# A nanobody against Rhodobacterales dihydrodipicolinate reductase

The starting design was a nanobody, modelled with its CDR3 lying across strands and loops of a dihydrodipicolinate reductase from Rhodobacterales. All structures and binding effects here were predicted by computation, and none was measured.

Target (possibly one domain of the enzyme): MCPKTNRFPPTVNAMSVPMALVLVMSLATPCWAQGTQNIRTRDEFLALVEGARLSTLGMVMRIRGDGSITGRAFGTPLRGTWDWSDTYFCSALRFGGRNHARNCQTVMVISHTLRMTEDEGRGLFTDFWLRR

Starting nanobody: QVQLVESGGGLVQAGDSLRLSCAASGLTFSRSVMGWFRQAPGREREFVASIDWSGGSTYGTDSVKGRFAISRDNAKNTMYLQMNSLKPEDTAVYYCAAALLGASIPLFHYWGQGTQVTVSS

Folding the sequences together gives this model.
């Protein structure tokens, strides 16, 4: 859904405007860019995920307010813990008989998915659909 | 660019053995957790076995325990799945996958194209 914007025309001072003026005069964002939001706090994060199933290819999990994670991946149980540190979702998972080290991730809502990007936003990302 | 290429699949009879190989390039293999997955027609892809970056810790699902053995050779950037006592239920496309050390969720971001294993009765 495209938001309606209150538009005020920009005031442009003509004295020293370079050809890059086009970049200063923003047009309305395209509809497809709506729904992008960085999740920066634990409370925002829990409002999205508590009570929901997070799913992606071959995997489903639930993230609970008590710091636990449960689910299944590729027919095998998935378990773990999480905490919120600074602006990051930090999780440590167990899957396939193996404990994986704690990793802190940025969390972003993009359109209809929740994107978690490893290594504080510098690593690989995974997109999850939320189902209630 | 990461590439994972499976080989060694084929048609065999129940009771036979096969050895699958997964050749990896474009990643630091010695810092990757490797795994084997399989997908039978009409079914979801399922986890089979995994091996840590050093080769010292392996895990296999109950359906393959005692029959399949996962191993790796870091000098050759290759992972193996030795499949013994094959059953028709093992018929599937077998995929190798890799997760970088420190990766969290989902654990395997890189996937091969798959190799067909068909076990006739």
């Amino acid at each position: 859904m495209c938001p309606k914007t209150n538009r005020f025309p920009p005031t442009v001072n003509a004295m020293s405007v370079p050809m890059a003026l086009v970049l200063v005069m923003s047009l309305a964002t395209p509809c497809w860019a709506q729904g992008t939001q960085n999740i920066r706090t634990r409370d925002e994060f829990l409002a999205l995920v508590e009570g929901a199933r997070l799913s992606t290819l071959g995997m489903v999990m639930r993230i609970r307010g008590d710091g636990s994670i449960t689910g299944r991946a590729f027919g095998t149980p998935l378990r773990g813990t999480w905490d919120w540190s600074d602006t990051y979702f930090c999780s440590a998972l167990r899957f396939g008989g193996r404990n994986h080290a704690r990793n802190c991730q940025t969390v972003m809502v993009i359109s209809h998915t929740l994107r978690m990007t490893e290594d504080e936003g510098r690593g690989l990302f995974t997109d999850f659909w939320l189902r209630r | 660019q990461v590439q994972l290429v499976e080989s060694g699949g084929g048609l065999v009879q129940a009771g036979d053995s096969l050895r699958l190989s997964c050749a990896a390039s474009g990643l630091t293999f010695s810092r990757s957790v490797m795994g084997w997955f399989r997908q039978a027609p009409g079914r979801e892809r399922e986890f089979v076995a995994s091996i840590d970056w050093s080769g010292g810790s392996t895990y296999g699902t109950d359906s393959v325990k005692g029959r399949f053995a996962i191993s790796r050779d870091n000098a050759k950037n290759t992972m193996y799945l030795q499949m013994n006592s094959l059953k028709p239920e093992d018929t599937a496309v077998y995929y190798c996958a890799a997760a970088l050390l420190g990766a969290s969720i989902p654990l395997f971001h890189y996937w091969g194209q798959g190799t067909q294993v068909t076990v006739s009765s």

Residues are numbered sequentially along each chain, without an antibody scheme. In CDR3, I105 and P106 packed against target M61, L93 and M59, L107 and F108 met target F95, and S104 and H109 hydrogen-bonded to target Q105, E118 and T126. Framework F37, R45 and W111 gathered around target F74, while CDR2 faced target G96 to R98. Every swap was made in the nanobody, and each variant was built on and compared with the template, the best design so far.

1. S50Y, I51V and D52H, applied together in CDR2, yielded a much looser predicted binder. Binder S50 had hydrogen-bonded to target R98, which I51 and D52 only grazed. The variant could not be placed reliably on the target. A bulky ring at 50 or the loss of an acid near the arginine may have hurt, but the swaps were not separated.

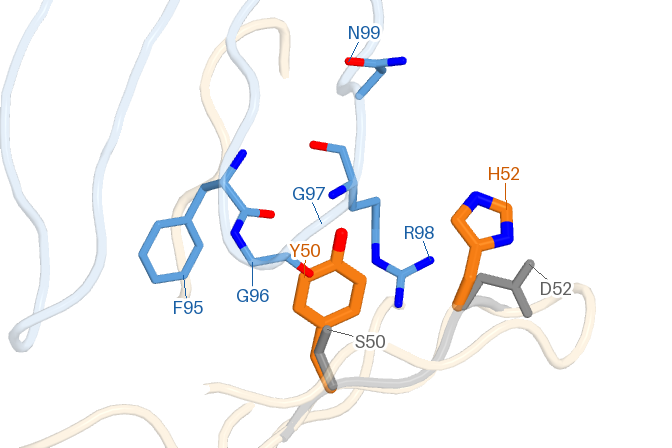
S50Y and D52H overlaid on the template's pose near target F95 to N99, with old side chains gray, new ones orange and target residues blue. In every panel, a dashed line is a polar contact in that particular model; a bond that most other predictions lack is treated as absent in the text.

2. For the L101E variant, in CDR3, binding was expected to be weaker than the template's. The leucine had made no lasting contact with the target and the variant had no dependable pose, so the contacts did not explain the result.

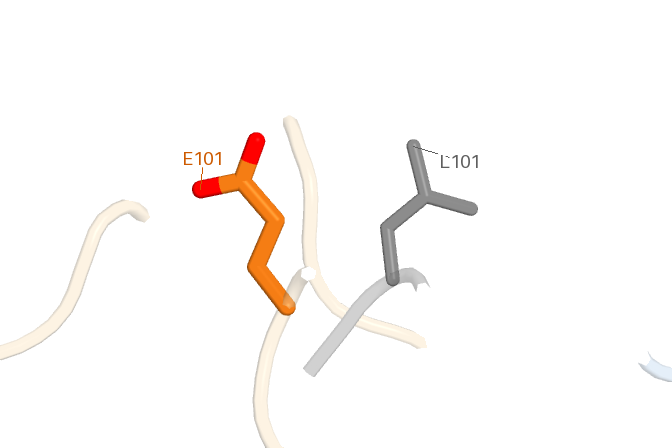
L101E overlaid on the template's pose, with no target residue near enough to draw.

3. For predicted binding, Y59R in CDR2 was strongly detrimental. The tyrosine had rested on target G96 and G97, where glycines leave backbone open to a flat ring. The arginine variant's placement was uncertain. It probably lost that fit, and may have brought a positive charge too close to target R98.

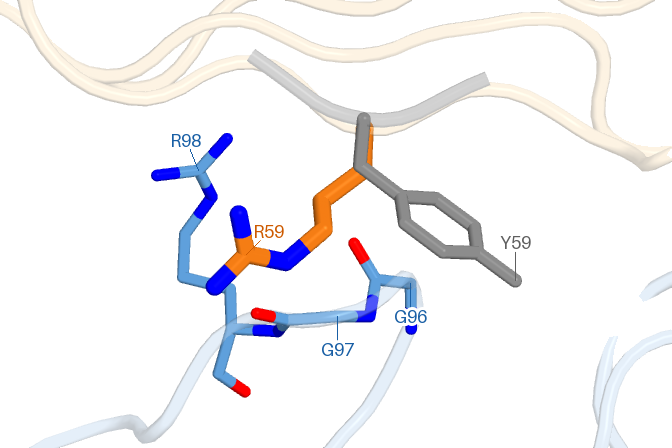
Y59R overlaid on the template's pose beside target G96, G97 and R98.

4. Modelled binding after S50T, G102A and Y110V was worse than the template's. Binder S50 had bonded to target R98; in CDR3, the G102 backbone had bonded to target N103 and Y110 had leaned on target L124. No trustworthy pose emerged, and any of these contacts could have suffered.

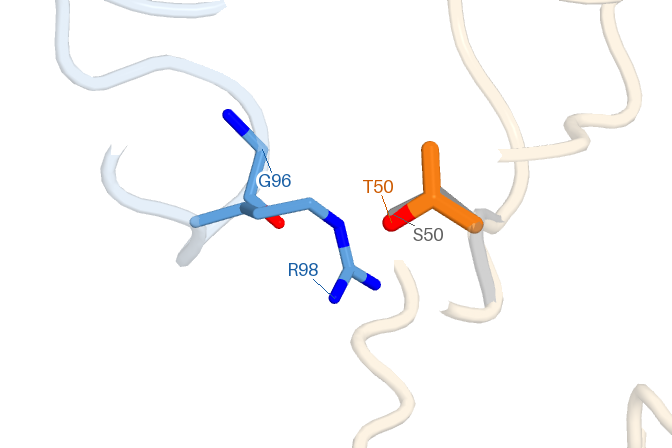
S50T overlaid on the template's pose near target G96 and R98.

5. As for H109R in CDR3, the binder was predicted to bind worse. The histidine had both packed against target L124 and hydrogen-bonded to target T126. The variant did not settle into a clear pose. A compact polar ring can do these jobs at once, which a long, flexible arginine perhaps could not.

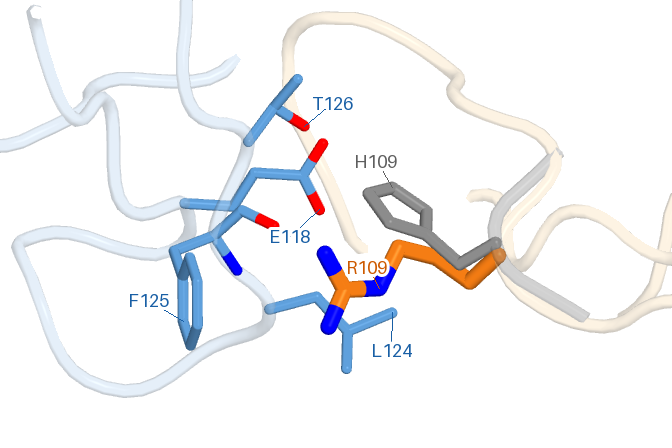
H109R overlaid on the template's pose among target E118, L124, F125 and T126.

6. With I51S, D52N and Y110W, predicted binding fell sharply. Binder I51 and D52 had brushed target R98, and Y110 had lain against target L124. The new placement was unreliable. Position 51 usually points into a nanobody's core, so serine may have loosened CDR2, though its effect was not isolated.

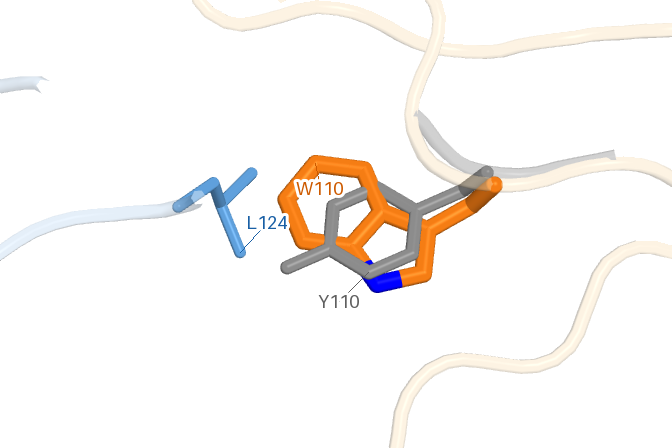
Y110W overlaid on the template's pose next to target L124.

7. Y110D yielded a looser predicted binder, again without a convincing pose. The tyrosine had covered target L124, and a short, charged aspartate was plausibly a poor neighbour for that hydrophobic side chain.

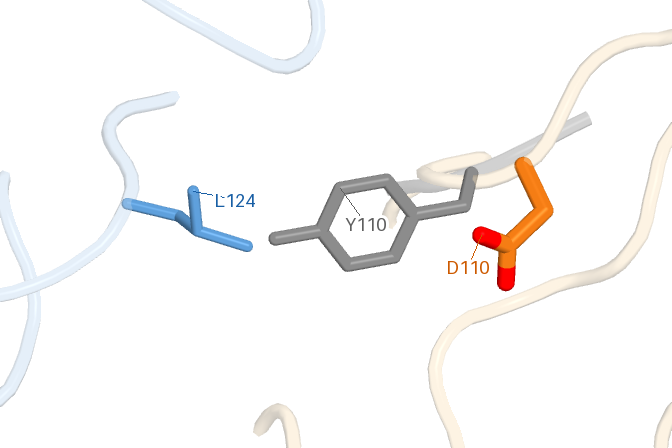
Y110D with target L124.

8. For the variant carrying S50G, Y59G and L107E, binding was expected to be far weaker. The glycines removed the side chains that met target R98, G96 and G97, and glutamate replaced a leucine packed on target F95 and H100. The complex could not be modelled with confidence, and the loss could not be assigned to one swap.

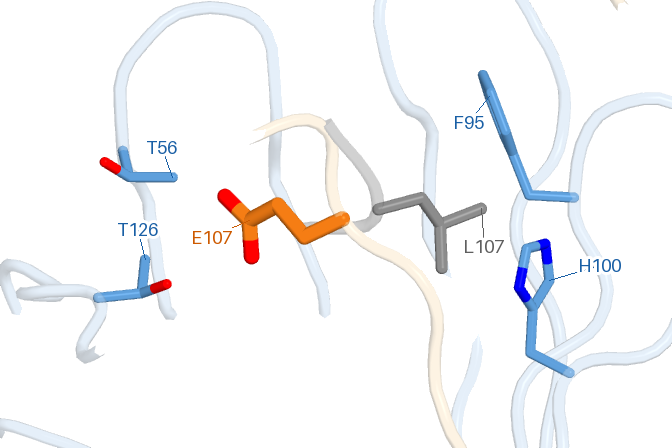
L107E overlaid on the template's pose near target T56, F95, H100 and T126.

9. For predicted binding, D52Y, A103P and L107S together were about neutral. Binder Y52 packed on target F95, G96 and R98, where aspartate had only skimmed R98. P103 pressed on target E118, which alanine had just reached, and S107 met target T126 instead of F95 and H100. The pose shifted, moving binder F37 and R45 from target F74 to L57. Gains and losses may have cancelled, and the starting design remained the template.

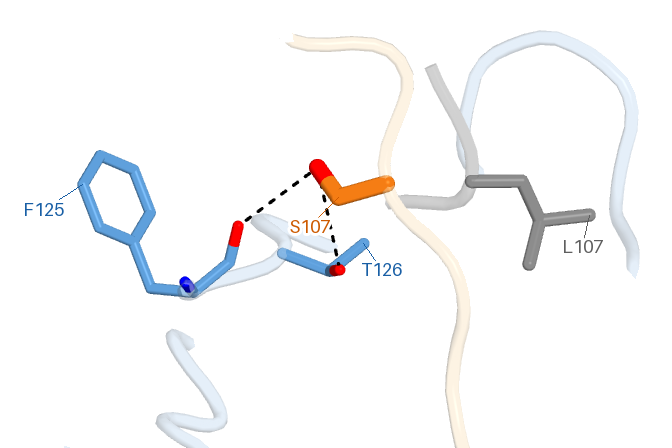
L107S near target F125 and T126, with the old binder overlaid on the new pose.

10. Modelled binding after R31K, G55D and S104A was better than the template's. Positions 31 in CDR1 and 55 in CDR2 had no stable target contact before or after. Binder S104 had hydrogen-bonded to target Q105 and E118, whereas A104 packed against them and N103. Binder D52 gained a salt bridge to target R98, the A103 backbone bonded to target H100, and Y110 lost its packing on target L124. The serine hydroxyl thus appeared dispensable, but no swap could be credited alone. All three were carried forward.

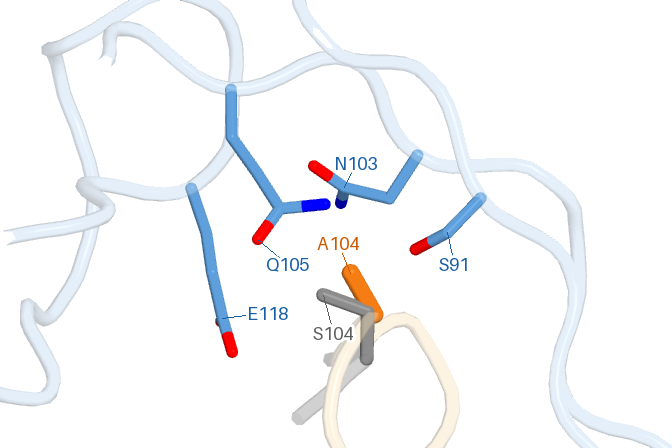
S104A among target S91, N103, Q105 and E118.

11. As for L107A, the binder was predicted to bind better. In this template the leucine had packed against target T56, M59 and T126; alanine touched these and F74 only lightly. The pose shifted: binder V33 moved from target R98 to F74, F37 moved from target F74 to L57, and E44 formed a salt bridge with target R131. The branched leucine may have held the nanobody in a less favorable position. The swap was kept.

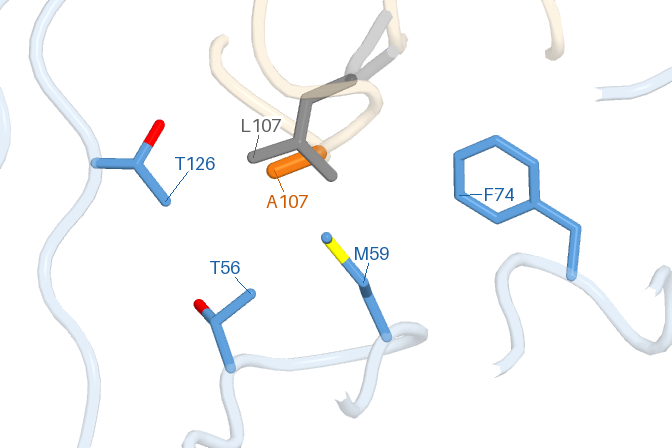
L107A near target T56, M59, F74 and T126.

12. With V33R in CDR1, predicted binding increased. Valine had sat against target F74, while arginine reached target F95, possibly helped by the attraction between a cation and an aromatic ring. Binder F47 picked up F74. Binder A99 and L101 lost their packing on target F74 and F95 respectively, and the E44 salt bridge disappeared. This variant became the template.

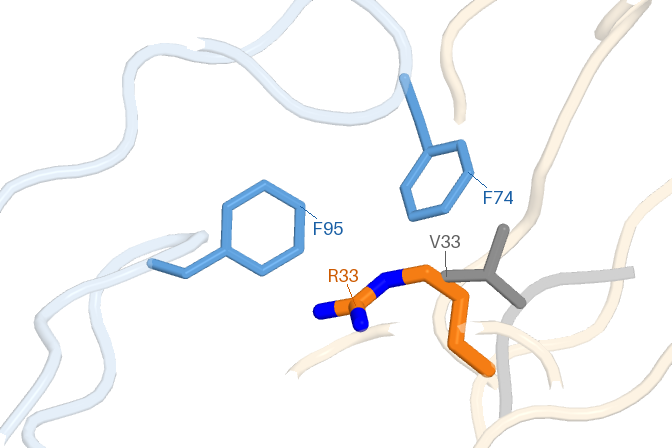
V33R with target F74 and F95.

13. L101K, A107G and Y110L together yielded a looser predicted binder. Binder L101 had by now come to pack on target R98 and bond through its backbone to target H100; lysine did neither, perhaps repelled by the arginine. G107 kept only a faint contact with target F74, and L110 lost the tyrosine's light touch on target L124. Despite new contacts elsewhere, binder H109 lost its hydrogen bonds to target F125 and T126. No single swap could be blamed.

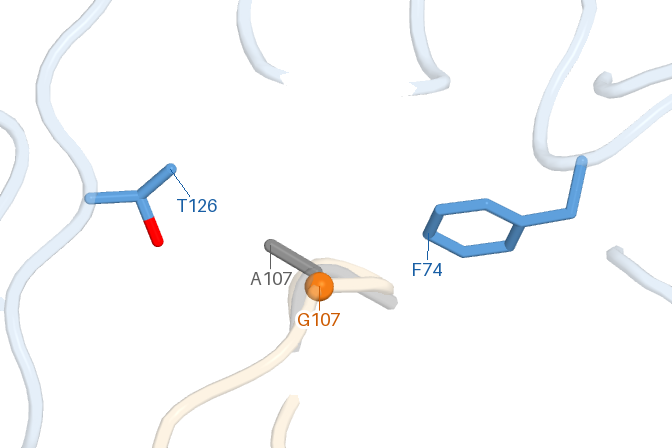
A107G near target F74 and T126.

14. For the A107Q variant, binding was expected to be on par with the template's. Where alanine had grazed target F74 and T126, glutamine packed on T126 and hydrogen-bonded to the backbone of target L57. The site evidently had room for a longer polar side chain, but the added contacts brought no clear gain, so alanine stayed.

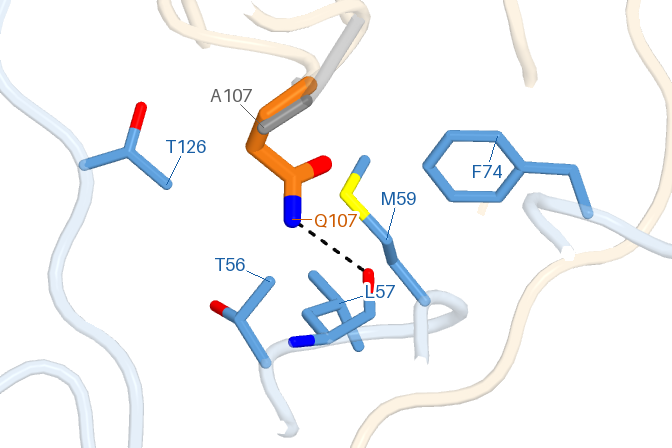
A107Q among target T56, L57, M59, F74 and T126.

15. For predicted binding, L100K in CDR3 was detrimental. Lysine packed on target L124, which leucine had scarcely reached. However, binder L101 came away from target R98, and H109 lost its hydrogen bonds to the target F125 backbone and T126. The closer local contact seemed to come at the expense of the loop's wider fit.

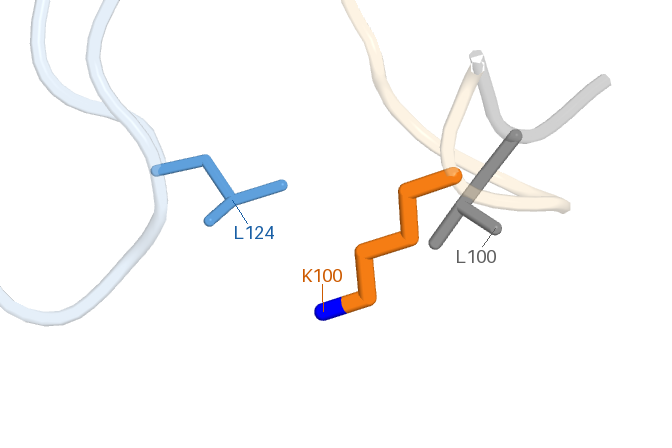
L100K beside target L124, with the old binder overlaid on the new pose.

The best design was variant 12, carrying R31K, V33R, G55D, S104A and L107A. It was predicted to bind far better than the start, and its interface was modelled with confidence.

Final nanobody: QVQLVESGGGLVQAGDSLRLSCAASGLTFSKSRMGWFRQAPGREREFVASIDWSDGSTYGTDSVKGRFAISRDNAKNTMYLQMNSLKPEDTAVYYCAAALLGAAIPAFHYWGQGTQVTVSS

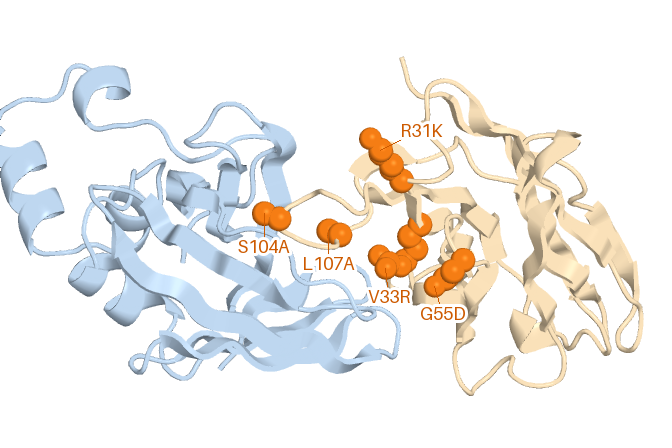
The final complex, with the target pale blue, the binder pale orange and side chains that differ from the start as orange spheres.

Overall, the predictions favored a binder that covered the target's hydrophobic residues and tied CDR3 down with hydrogen bonds. Binder I105 and P106 supplied nonpolar packing on target M59, L78, F95 and T126, while F37, R45, F47, F108 and W111 covered target L57 and F74. The backbone at binder 101 and 103 to 105 bonded to target H100 and E118, with alanine sufficient at 104. Target R98 was met by binder L101 and the S54 hydroxyl.

The favored side chains were arginine at binder 33, against target F95; alanine or glutamine rather than leucine at 107; and histidine at 109, against target L124 to T126. The predictions argued against arginine at 59 or 109, lysine at 100, and acids at 101 or 110. Every variant that replaced S50 or I51 also fared worse, although those swaps never came alone.